# Binder design review: the L18 ribosomal protein Heart Stopper

The starting design is a 75-residue helical minibinder that lies across the strands and neighboring loops of the L18 ribosomal protein Heart Stopper, from Solanum subgen. Lycopersicon. All structures and binding effects described here are computed rather than measured.

Target sequence, possibly a single domain: MEPFTLDVFISKRFVSASITHRVTCKQVAVVGTNFKDIKAVLKSRSDIPACLSVGQILSDRAREADVYNASYTPRDRDKFVGKIRVVVQSLIDNGIDIKVYLD

Starting design: SEKEELVIALIFAILRLLRIKAKKKGLSKEEARKIEKSYYQKIVNLFEMGIEDFDEEDIYDIADHIRSQISRFFN

Computed backbone of the complex, before any changes:
């Protein structure tokens, strides 16, 4: 299993994603549309464009931390569809290799 | 306020859960402290500047999300 994990949180109000070292739990990259600097530049906080932007910004921040891959496992309540899929695909499209575990 | 009190209570519950899980795994005090710090930062990032925008459902959803992360981290 990869040493880094991707976490995605989506609510009616914002989208947040982070990459964490699996062993130390250190958060190496994070972005959320609820952050002050992100709220200032985004038109909306939880739609498809917001999900794309979160993936793009997170990919930049991951590379700054020398992280180029991570694993993603949906929560028990989540399905790998919709906005979550958009965030993950945006990361992949922007150069971060995300391995999705569906079980 | 009521929402702030709820958030504080959930933070303490999450940190207590972390301590229980770390002890069960036999982690040193230093290792446990690093993990608690990291999860505290995750909590802050999710609630950052948005608590006044959240209803009670949002607060419980965030807490449940973090609890799920903790469960996966220690499994």
């Amino acid at each position: 299993m990869e040493p880094f994990t991707l976490d995605v949180f989506i609510s009616k109000r914002f989208v947040s994603a982070s990459i964490t070292h699996r062993v130390t739990c250190k958060q190496v990259a994070v972005v959320g549309t609820n952050f002050k600097d992100i709220k200032a530049v985004l038109k909306s906080r939880s739609d498809i464009p917001a999900c794309l932007s979160v993936g793009q910004i997170l990919s930049d921040r991951a590379r700054e931390a020398d992280v180029y891959n991570a694993s993603y496992t949906p929560r028990d309540r989540d399905k790998f569809v919709g906005k979550i899929r958009v965030v993950v695909q945006s990361l992949i499209d922007n150069g971060i290799d995300i391995k999705v575990y569906l079980d | 306020s009521e929402k702030e009190e709820l958030v504080i209570a959930l933070i303490f519950a999450i940190l207590r859960l972390l301590r229980i899980k770390a002890k069960k795994k036999g982690l040193s005090k230093e290792e446990a402290r690093k993990i608690e710090k990291s999860y505290y930062q995750k909590i802050v990032n999710l609630f950052e500047m948005g608590i006044e925008d959240f209803d009670e459902e949002d607060i419980y959803d965030i807490a449940d999300h973090i609890r799920s992360q903790i469960s996966r981290f220690f499994n």

The binder's second and third helices, with the loop between them, form the interface. In the middle, binder Leu46 and Ile62 rest on the target's Phe9 and Phe14. On one side, binder Asp55, Glu57 and Asp58 form salt bridges with target Lys12. On the other, binder Ser38, Tyr39 and Phe73 gather around target Cys25.

Each round mutates the working design, meaning the best so far, and is compared with it. Mutated positions are always the binder's.

## Round 1: Ser38 to Gly and Glu57 to Arg

This variant is predicted to bind more weakly, and its position on the target is uncertain. Gly removes the hydroxyl from a residue that hydrogen-bonds to the backbone of target Cys25, and it also tends to loosen helices. Arg replaces a salt bridge to target Lys12 with likely repulsion. The starting design stays.

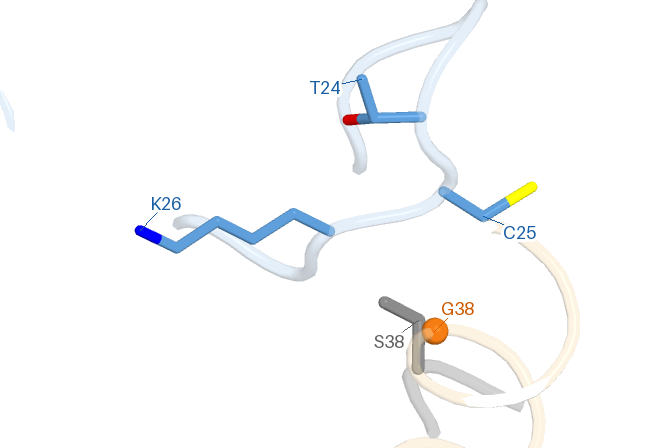
Ser38 to Gly beside target Thr24, Cys25 and Lys26, with the old side chain gray, the new one orange and target residues blue. In every panel, a dashed line is a polar contact in that particular model; the text follows the consensus of the predictions, so the two can differ.

## Round 2: Lys42 to Arg and Phe73 to Val

The pair is predicted to impair binding and is dropped. Lys42 hydrogen-bonds to target Thr20, and Arg's broader tip may fit less well there. Val has much less reach than the ring that covers target Val23 and Cys25. With no reliable pose, both explanations are tentative.

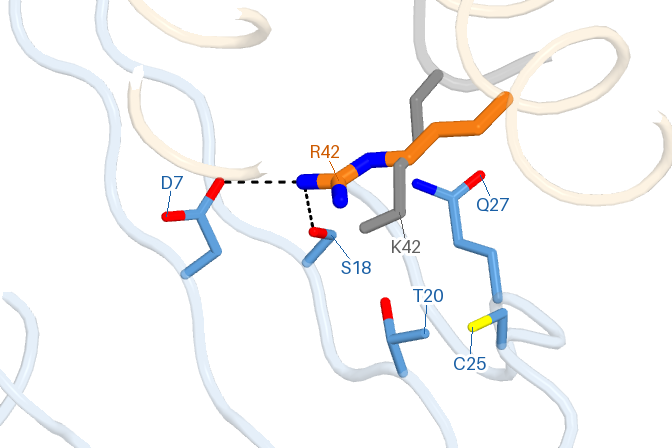
Lys42 to Arg near target Asp7, Thr20 and Gln27.

## Round 3: Glu48 to Thr and Asp53 to Asn

The result is a poorer predicted binder with no settled placement, so neither mutation is kept. Thr shortens the side chain lying against target Phe35. Asp53 bonds to target Arg13 through its backbone, which Asn retains, but losing negative charge beside a basic patch could matter.

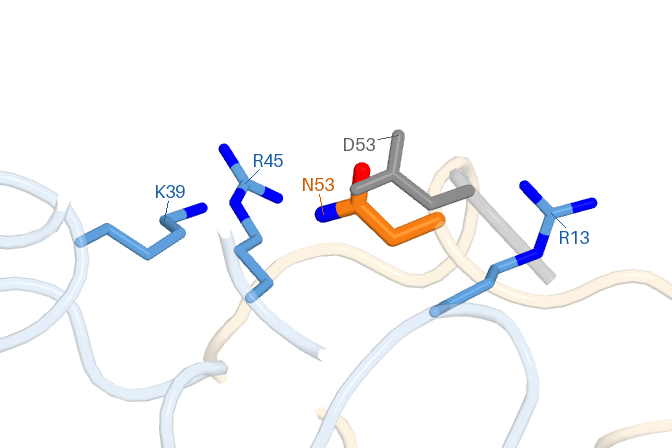
Asp53 to Asn near target Arg13, Lys39 and Arg45, laid onto the earlier design's pose.

## Round 4: Ser38 to Gln and Asp61 to Val

These mutations are predicted to destabilize the complex, and they are set aside. Gln may be too long for Ser38's close approach to target Cys25. Val could still touch target Phe9 but cannot reproduce Asp61's salt bridges to target Arg75 and Arg77. The new contacts cannot be modelled with confidence.

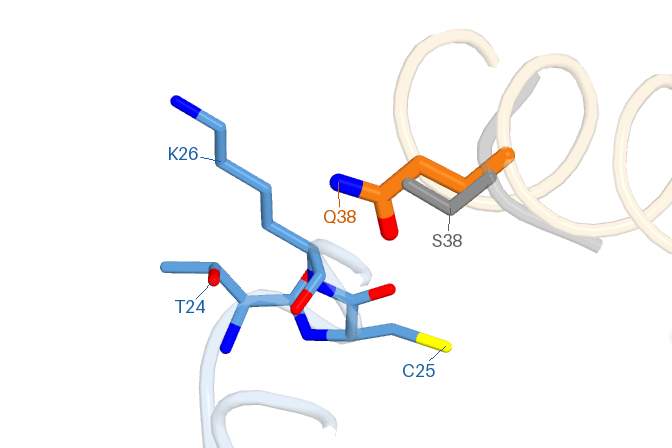
Ser38 to Gln beside target Thr24, Cys25 and Lys26, superimposed on the earlier design's pose.

## Round 5: Leu46 to Phe and Ile62 to Pro

Binding is predicted to diminish, and no dependable pose emerges. Both original residues sit against target Phe9 and Phe14. An added ring may crowd that patch, while Pro, lacking a backbone NH, probably distorts the third helix. The working design is unchanged.

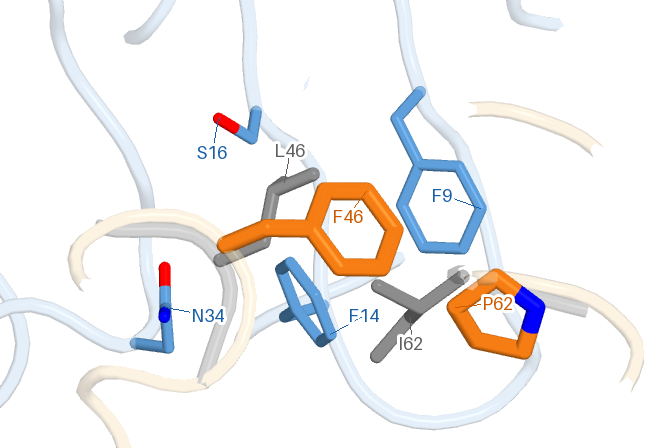
Leu46 to Phe and Ile62 to Pro near target Phe9 and Phe14, laid onto the earlier design's pose.

## Round 6: His65 to Lys and Gln69 to His

Together these are predicted to impair binding, so they are discarded. Both original residues hydrogen-bond to target Asp7, and His65 also contacts target Phe9 and Arg75. Lys gives up a flat ring and brings positive charge near that arginine, a plausible cost, though the variant's placement is unresolved.

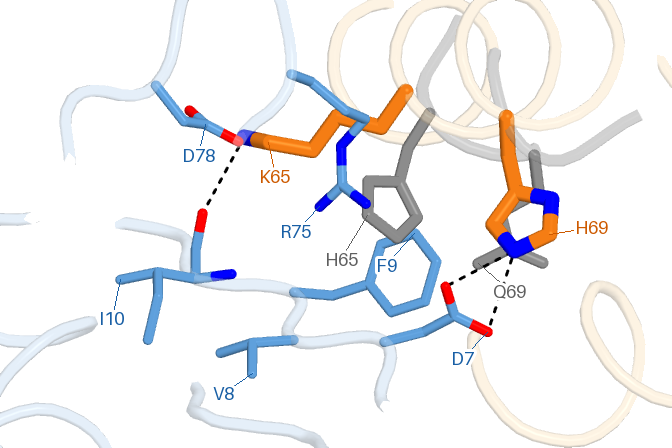
His65 to Lys and Gln69 to His near target Asp7, Phe9 and Arg75.

## Round 7: Asp53 to Trp and Phe73 to Ile

The design is predicted to bind more weakly, without a clear docking position. Trp puts a bulky, uncharged ring into the loop beside target Arg13. Ile remains hydrophobic but may cover target Val23 and Cys25 less fully than Phe. Neither is retained.

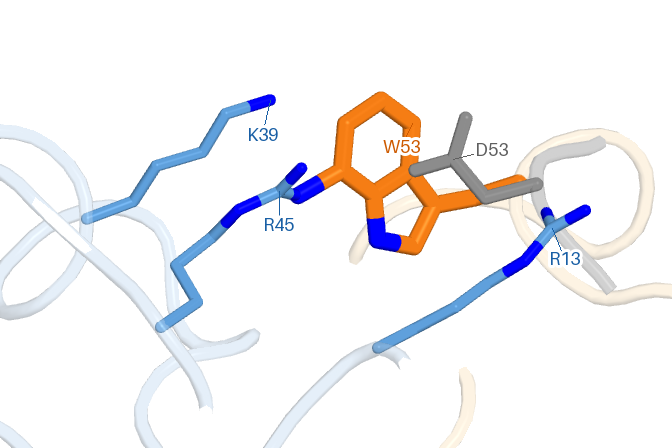
Asp53 to Trp near target Arg13, Lys39 and Arg45.

## Round 8: Leu46 to Ala and Phe54 to Tyr

This combination gives a poorer predicted binder and is rejected. Ala likely leaves a gap over target Phe9 and Phe14, and Tyr adds a hydroxyl to the ring that meets target Arg13 and Phe14. The pose is too uncertain to show which matters.

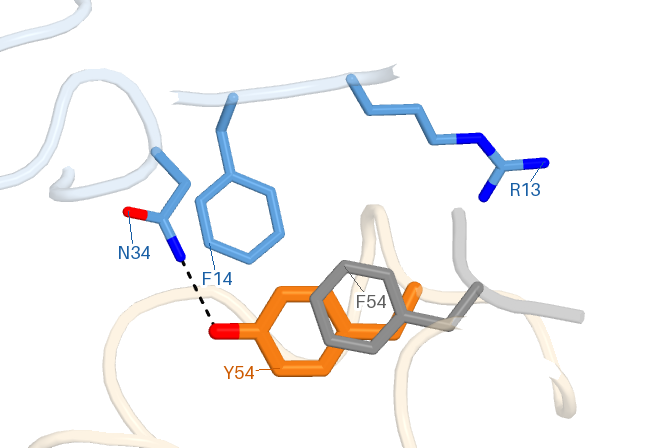
Phe54 to Tyr near target Arg13, Phe14 and Asn34.

## Round 9: Ser68 to Leu and Phe73 to Ile

The mutations are predicted to diminish binding and go no further. Leu adds nonpolar bulk where Ser68 touches target Arg75, and Ile again removes the ring over target Val23 and Cys25. No trustworthy pose results, and since Ile73 has a partner mutation both times, its own effect is unknown.

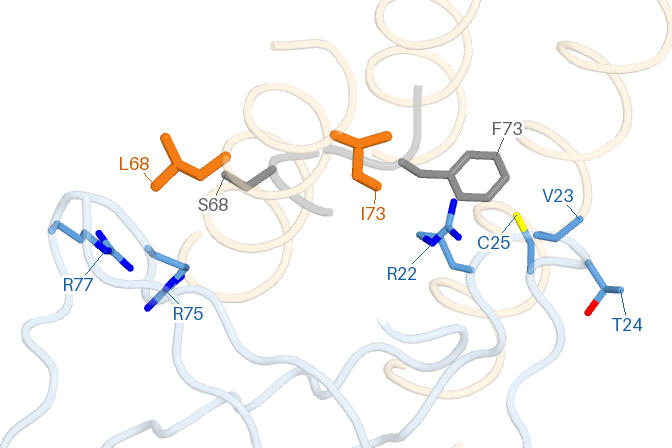
Ser68 to Leu and Phe73 to Ile near target Val23, Cys25 and Arg75.

## Round 10: Glu48 to Arg and Asp61 to Asn

This pair is predicted to destabilize the complex, leaving its geometry in doubt. Arg reverses the charge next to target Phe35, and Asn keeps Asp61's shape without its salt bridges to target Arg75 and Arg77. Both make the binder less acidic, which may suit this basic surface poorly. The starting design still stands.

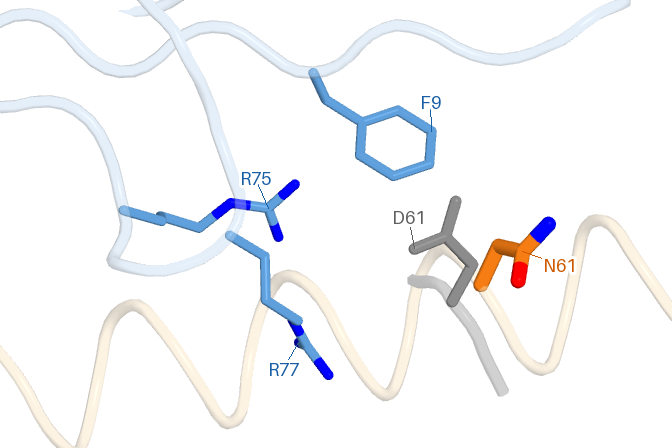
Asp61 to Asn near target Phe9, Arg75 and Arg77.

## Round 11: Ile35 to Leu and Phe54 to Leu

This variant is predicted to bind more tightly and becomes the working design. Ile35 only grazes target Thr24 and Cys25, whereas Leu, which branches farther from the backbone, settles against Cys25. Leu54 gives up Phe's contact with target Phe14 and hardly reaches Arg13.

Elsewhere, binder Asp55 gains a salt bridge to target Arg13, and binder Lys42 and Asn45 engage target Gln27. The smaller loop residue may let the binder reseat, but the two mutations share the credit.

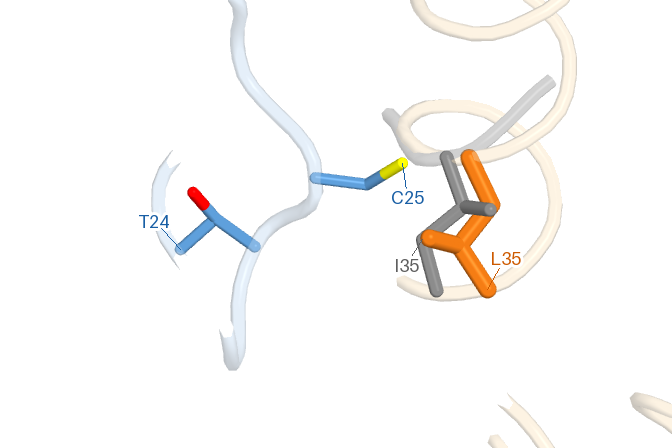
Ile35 to Leu beside target Thr24 and Cys25.

## Round 12: Glu57 to Phe and Ile62 to Leu

The two are predicted to impair binding severely, and no credible pose remains. Phe cannot form Glu57's salt bridge to target Lys12. Leu is chemically close to Ile, but its different branching may fit target Phe9 and Phe14 less well. The round 11 design stays.

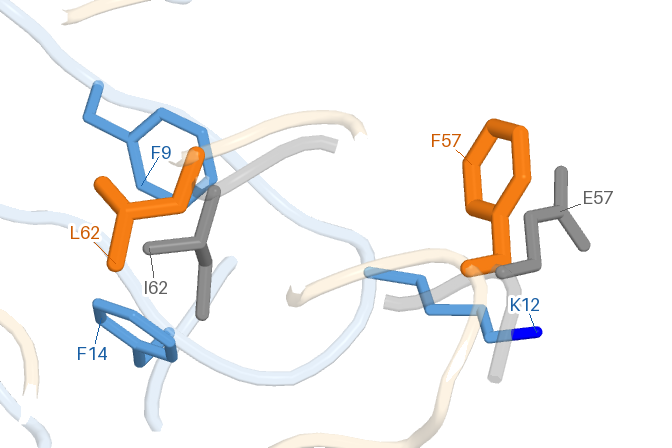
Glu57 to Phe and Ile62 to Leu near target Phe9, Lys12 and Phe14.

## Round 13: His65 to Trp and Phe73 to Ser

Predicted binding is essentially unchanged, and the variant is not adopted. Trp65 loses His's hydrogen bonds to target Asp7 and Arg75, but still lies against both and Phe9, adding contact with Val8 and a hydrogen bond to its backbone. Ser73 lets go of target Val23 and Cys25.

Binder Lys42 trades target Thr20 and Gln27 for a salt bridge to Asp7, binder Asp53 pairs with target Lys39, and binder Tyr39 leaves target Cys25. Gains and losses may cancel, and Phe73 appears dispensable in this setting.

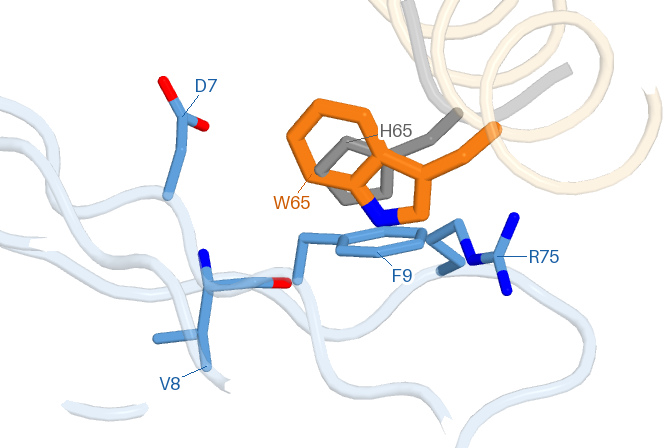
His65 to Trp near target Asp7, Val8, Phe9 and Arg75.

## Round 14: Lys34 to Ile, Phe47 to Leu and Gln69 to Leu

The three mutations are predicted to boost binding, and all are carried forward. Lys34 has no lasting target contact, while Ile reaches target Cys25, adding hydrophobic cover. Leu47 loses Phe's faint touch on target Asn34. Leu69 stays against target Asp7 without Gln's hydrogen bond.

Binder Tyr39, Lys42 and Asp53 also lose contacts with target Cys25, Gln27 and Arg13, respectively, so the contacts only partly explain the gain. Leu's strong helix preference may contribute.

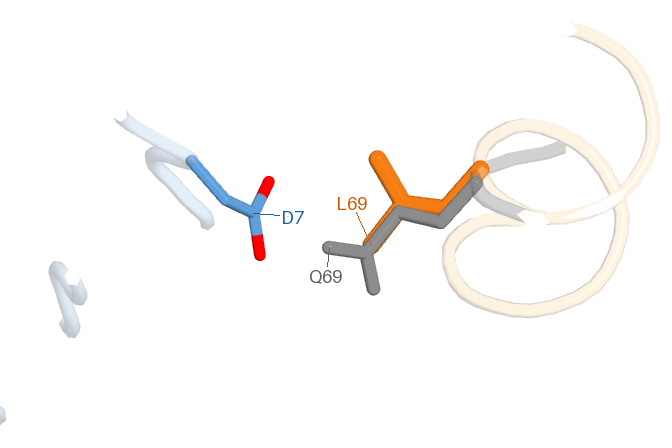
Gln69 to Leu beside target Asp7.

## Round 15: Gln41 to Asp and Lys42 to Gln

The outcome is a better predicted binder, which takes over as the working design. Position 41 only brushes target Gln27, before and after. Gln42 exchanges Lys's hydrogen bond to target Thr20 for one to the Cys25 backbone, and leans on Gln27.

Binder Ile34 and Leu35 now press on target Thr24, and binder Ser38 shifts its hydrogen bond from the Cys25 backbone to that of Thr24. Binder Glu48 and Ser68 release target Asn34 and Arg75. A closer fit along the target's Thr24 loop and reduced positive charge could both help.

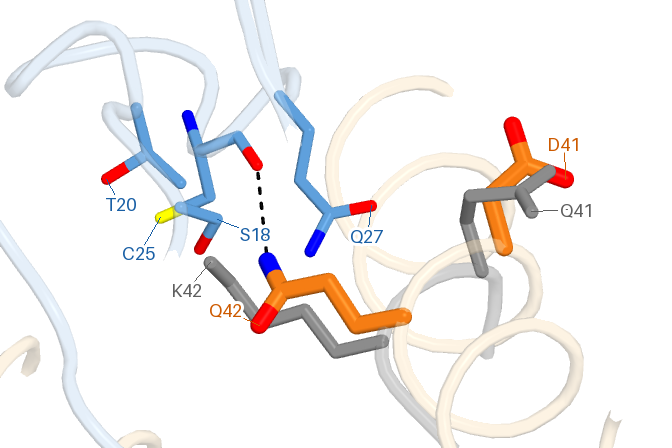
Gln41 to Asp and Lys42 to Gln near target Thr20, Cys25 and Gln27.

## Round 16: Leu46 to Glu and Phe73 to Gln

This design is predicted to bind far more weakly, has no convincing pose and is discarded. Glu puts a charge where Leu46 meets target Phe9 and Phe14, and Gln makes the contact with target Val23 and Cys25 polar. Because Ser73 is tolerated alongside Trp65, Glu46 is the likelier cause, though it is not tested alone.

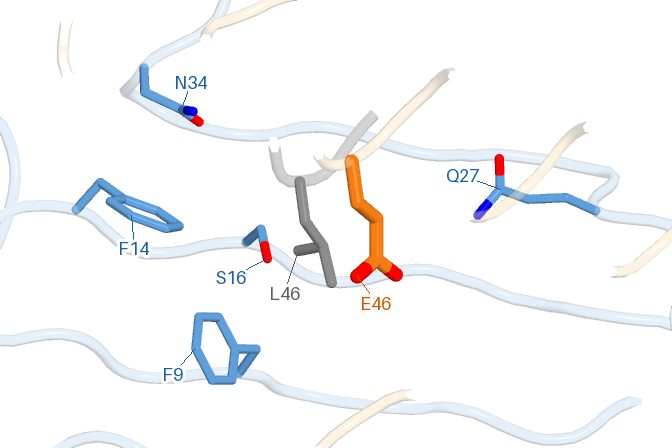
Leu46 to Glu near target Phe9, Phe14 and Asn34.

## The final design

The best design overall comes from round 15. It has a confidently modelled interface and is predicted to bind far more tightly than the start. It carries Ile34, Leu35, Asp41, Gln42, Leu47, Leu54 and Leu69.

Final sequence: SEKEELVIALIFAILRLLRIKAKKKGLSKEEARILEKSYYDQIVNLLEMGIEDLDEEDIYDIADHIRSLISRFFN

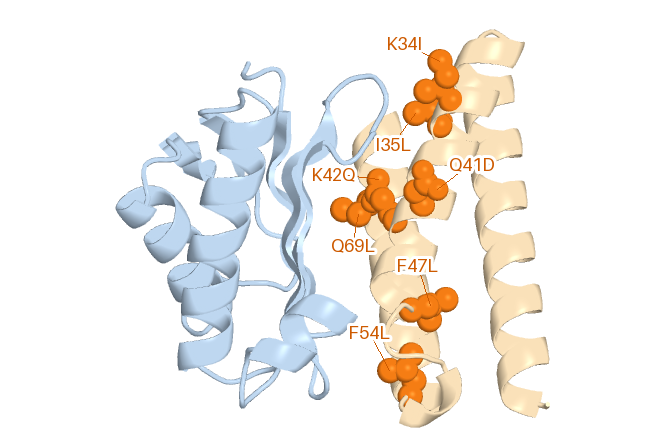
The final complex, with the target pale blue, the binder pale orange and side chains that differ from the start as orange spheres.

## What the target wants

Mutations always come in groups here, so preferences at single positions are inferences. The predictions favor medium-sized aliphatic residues over the target's aromatic patch: binder Leu46 on Phe9 and Phe14, and binder Ile62 on Phe9. Every variant that alters either is a poorer predicted binder.

Along target Thr24, Cys25 and Gln27, they favor hydrophobic binder residues at 34 and 35, with neutral hydrogen-bonding ones at Ser38, Gln42 and Asn45. Facing target Lys12 and Arg13, they favor the binder's acidic Asp55, Glu57 and Asp58. Near target Asp7 and Phe9, a ring at binder position 65 appears suitable, and Leu is accepted at 69. Binder Phe73 covers target Val23 and Cys25, although Ser is tolerated there when paired with Trp65.

The predictions argue against charge or a change of size at binder position 46, proline in the third helix, Gly or a longer side chain at 38, and removing the acids at 48, 53, 57 or 61.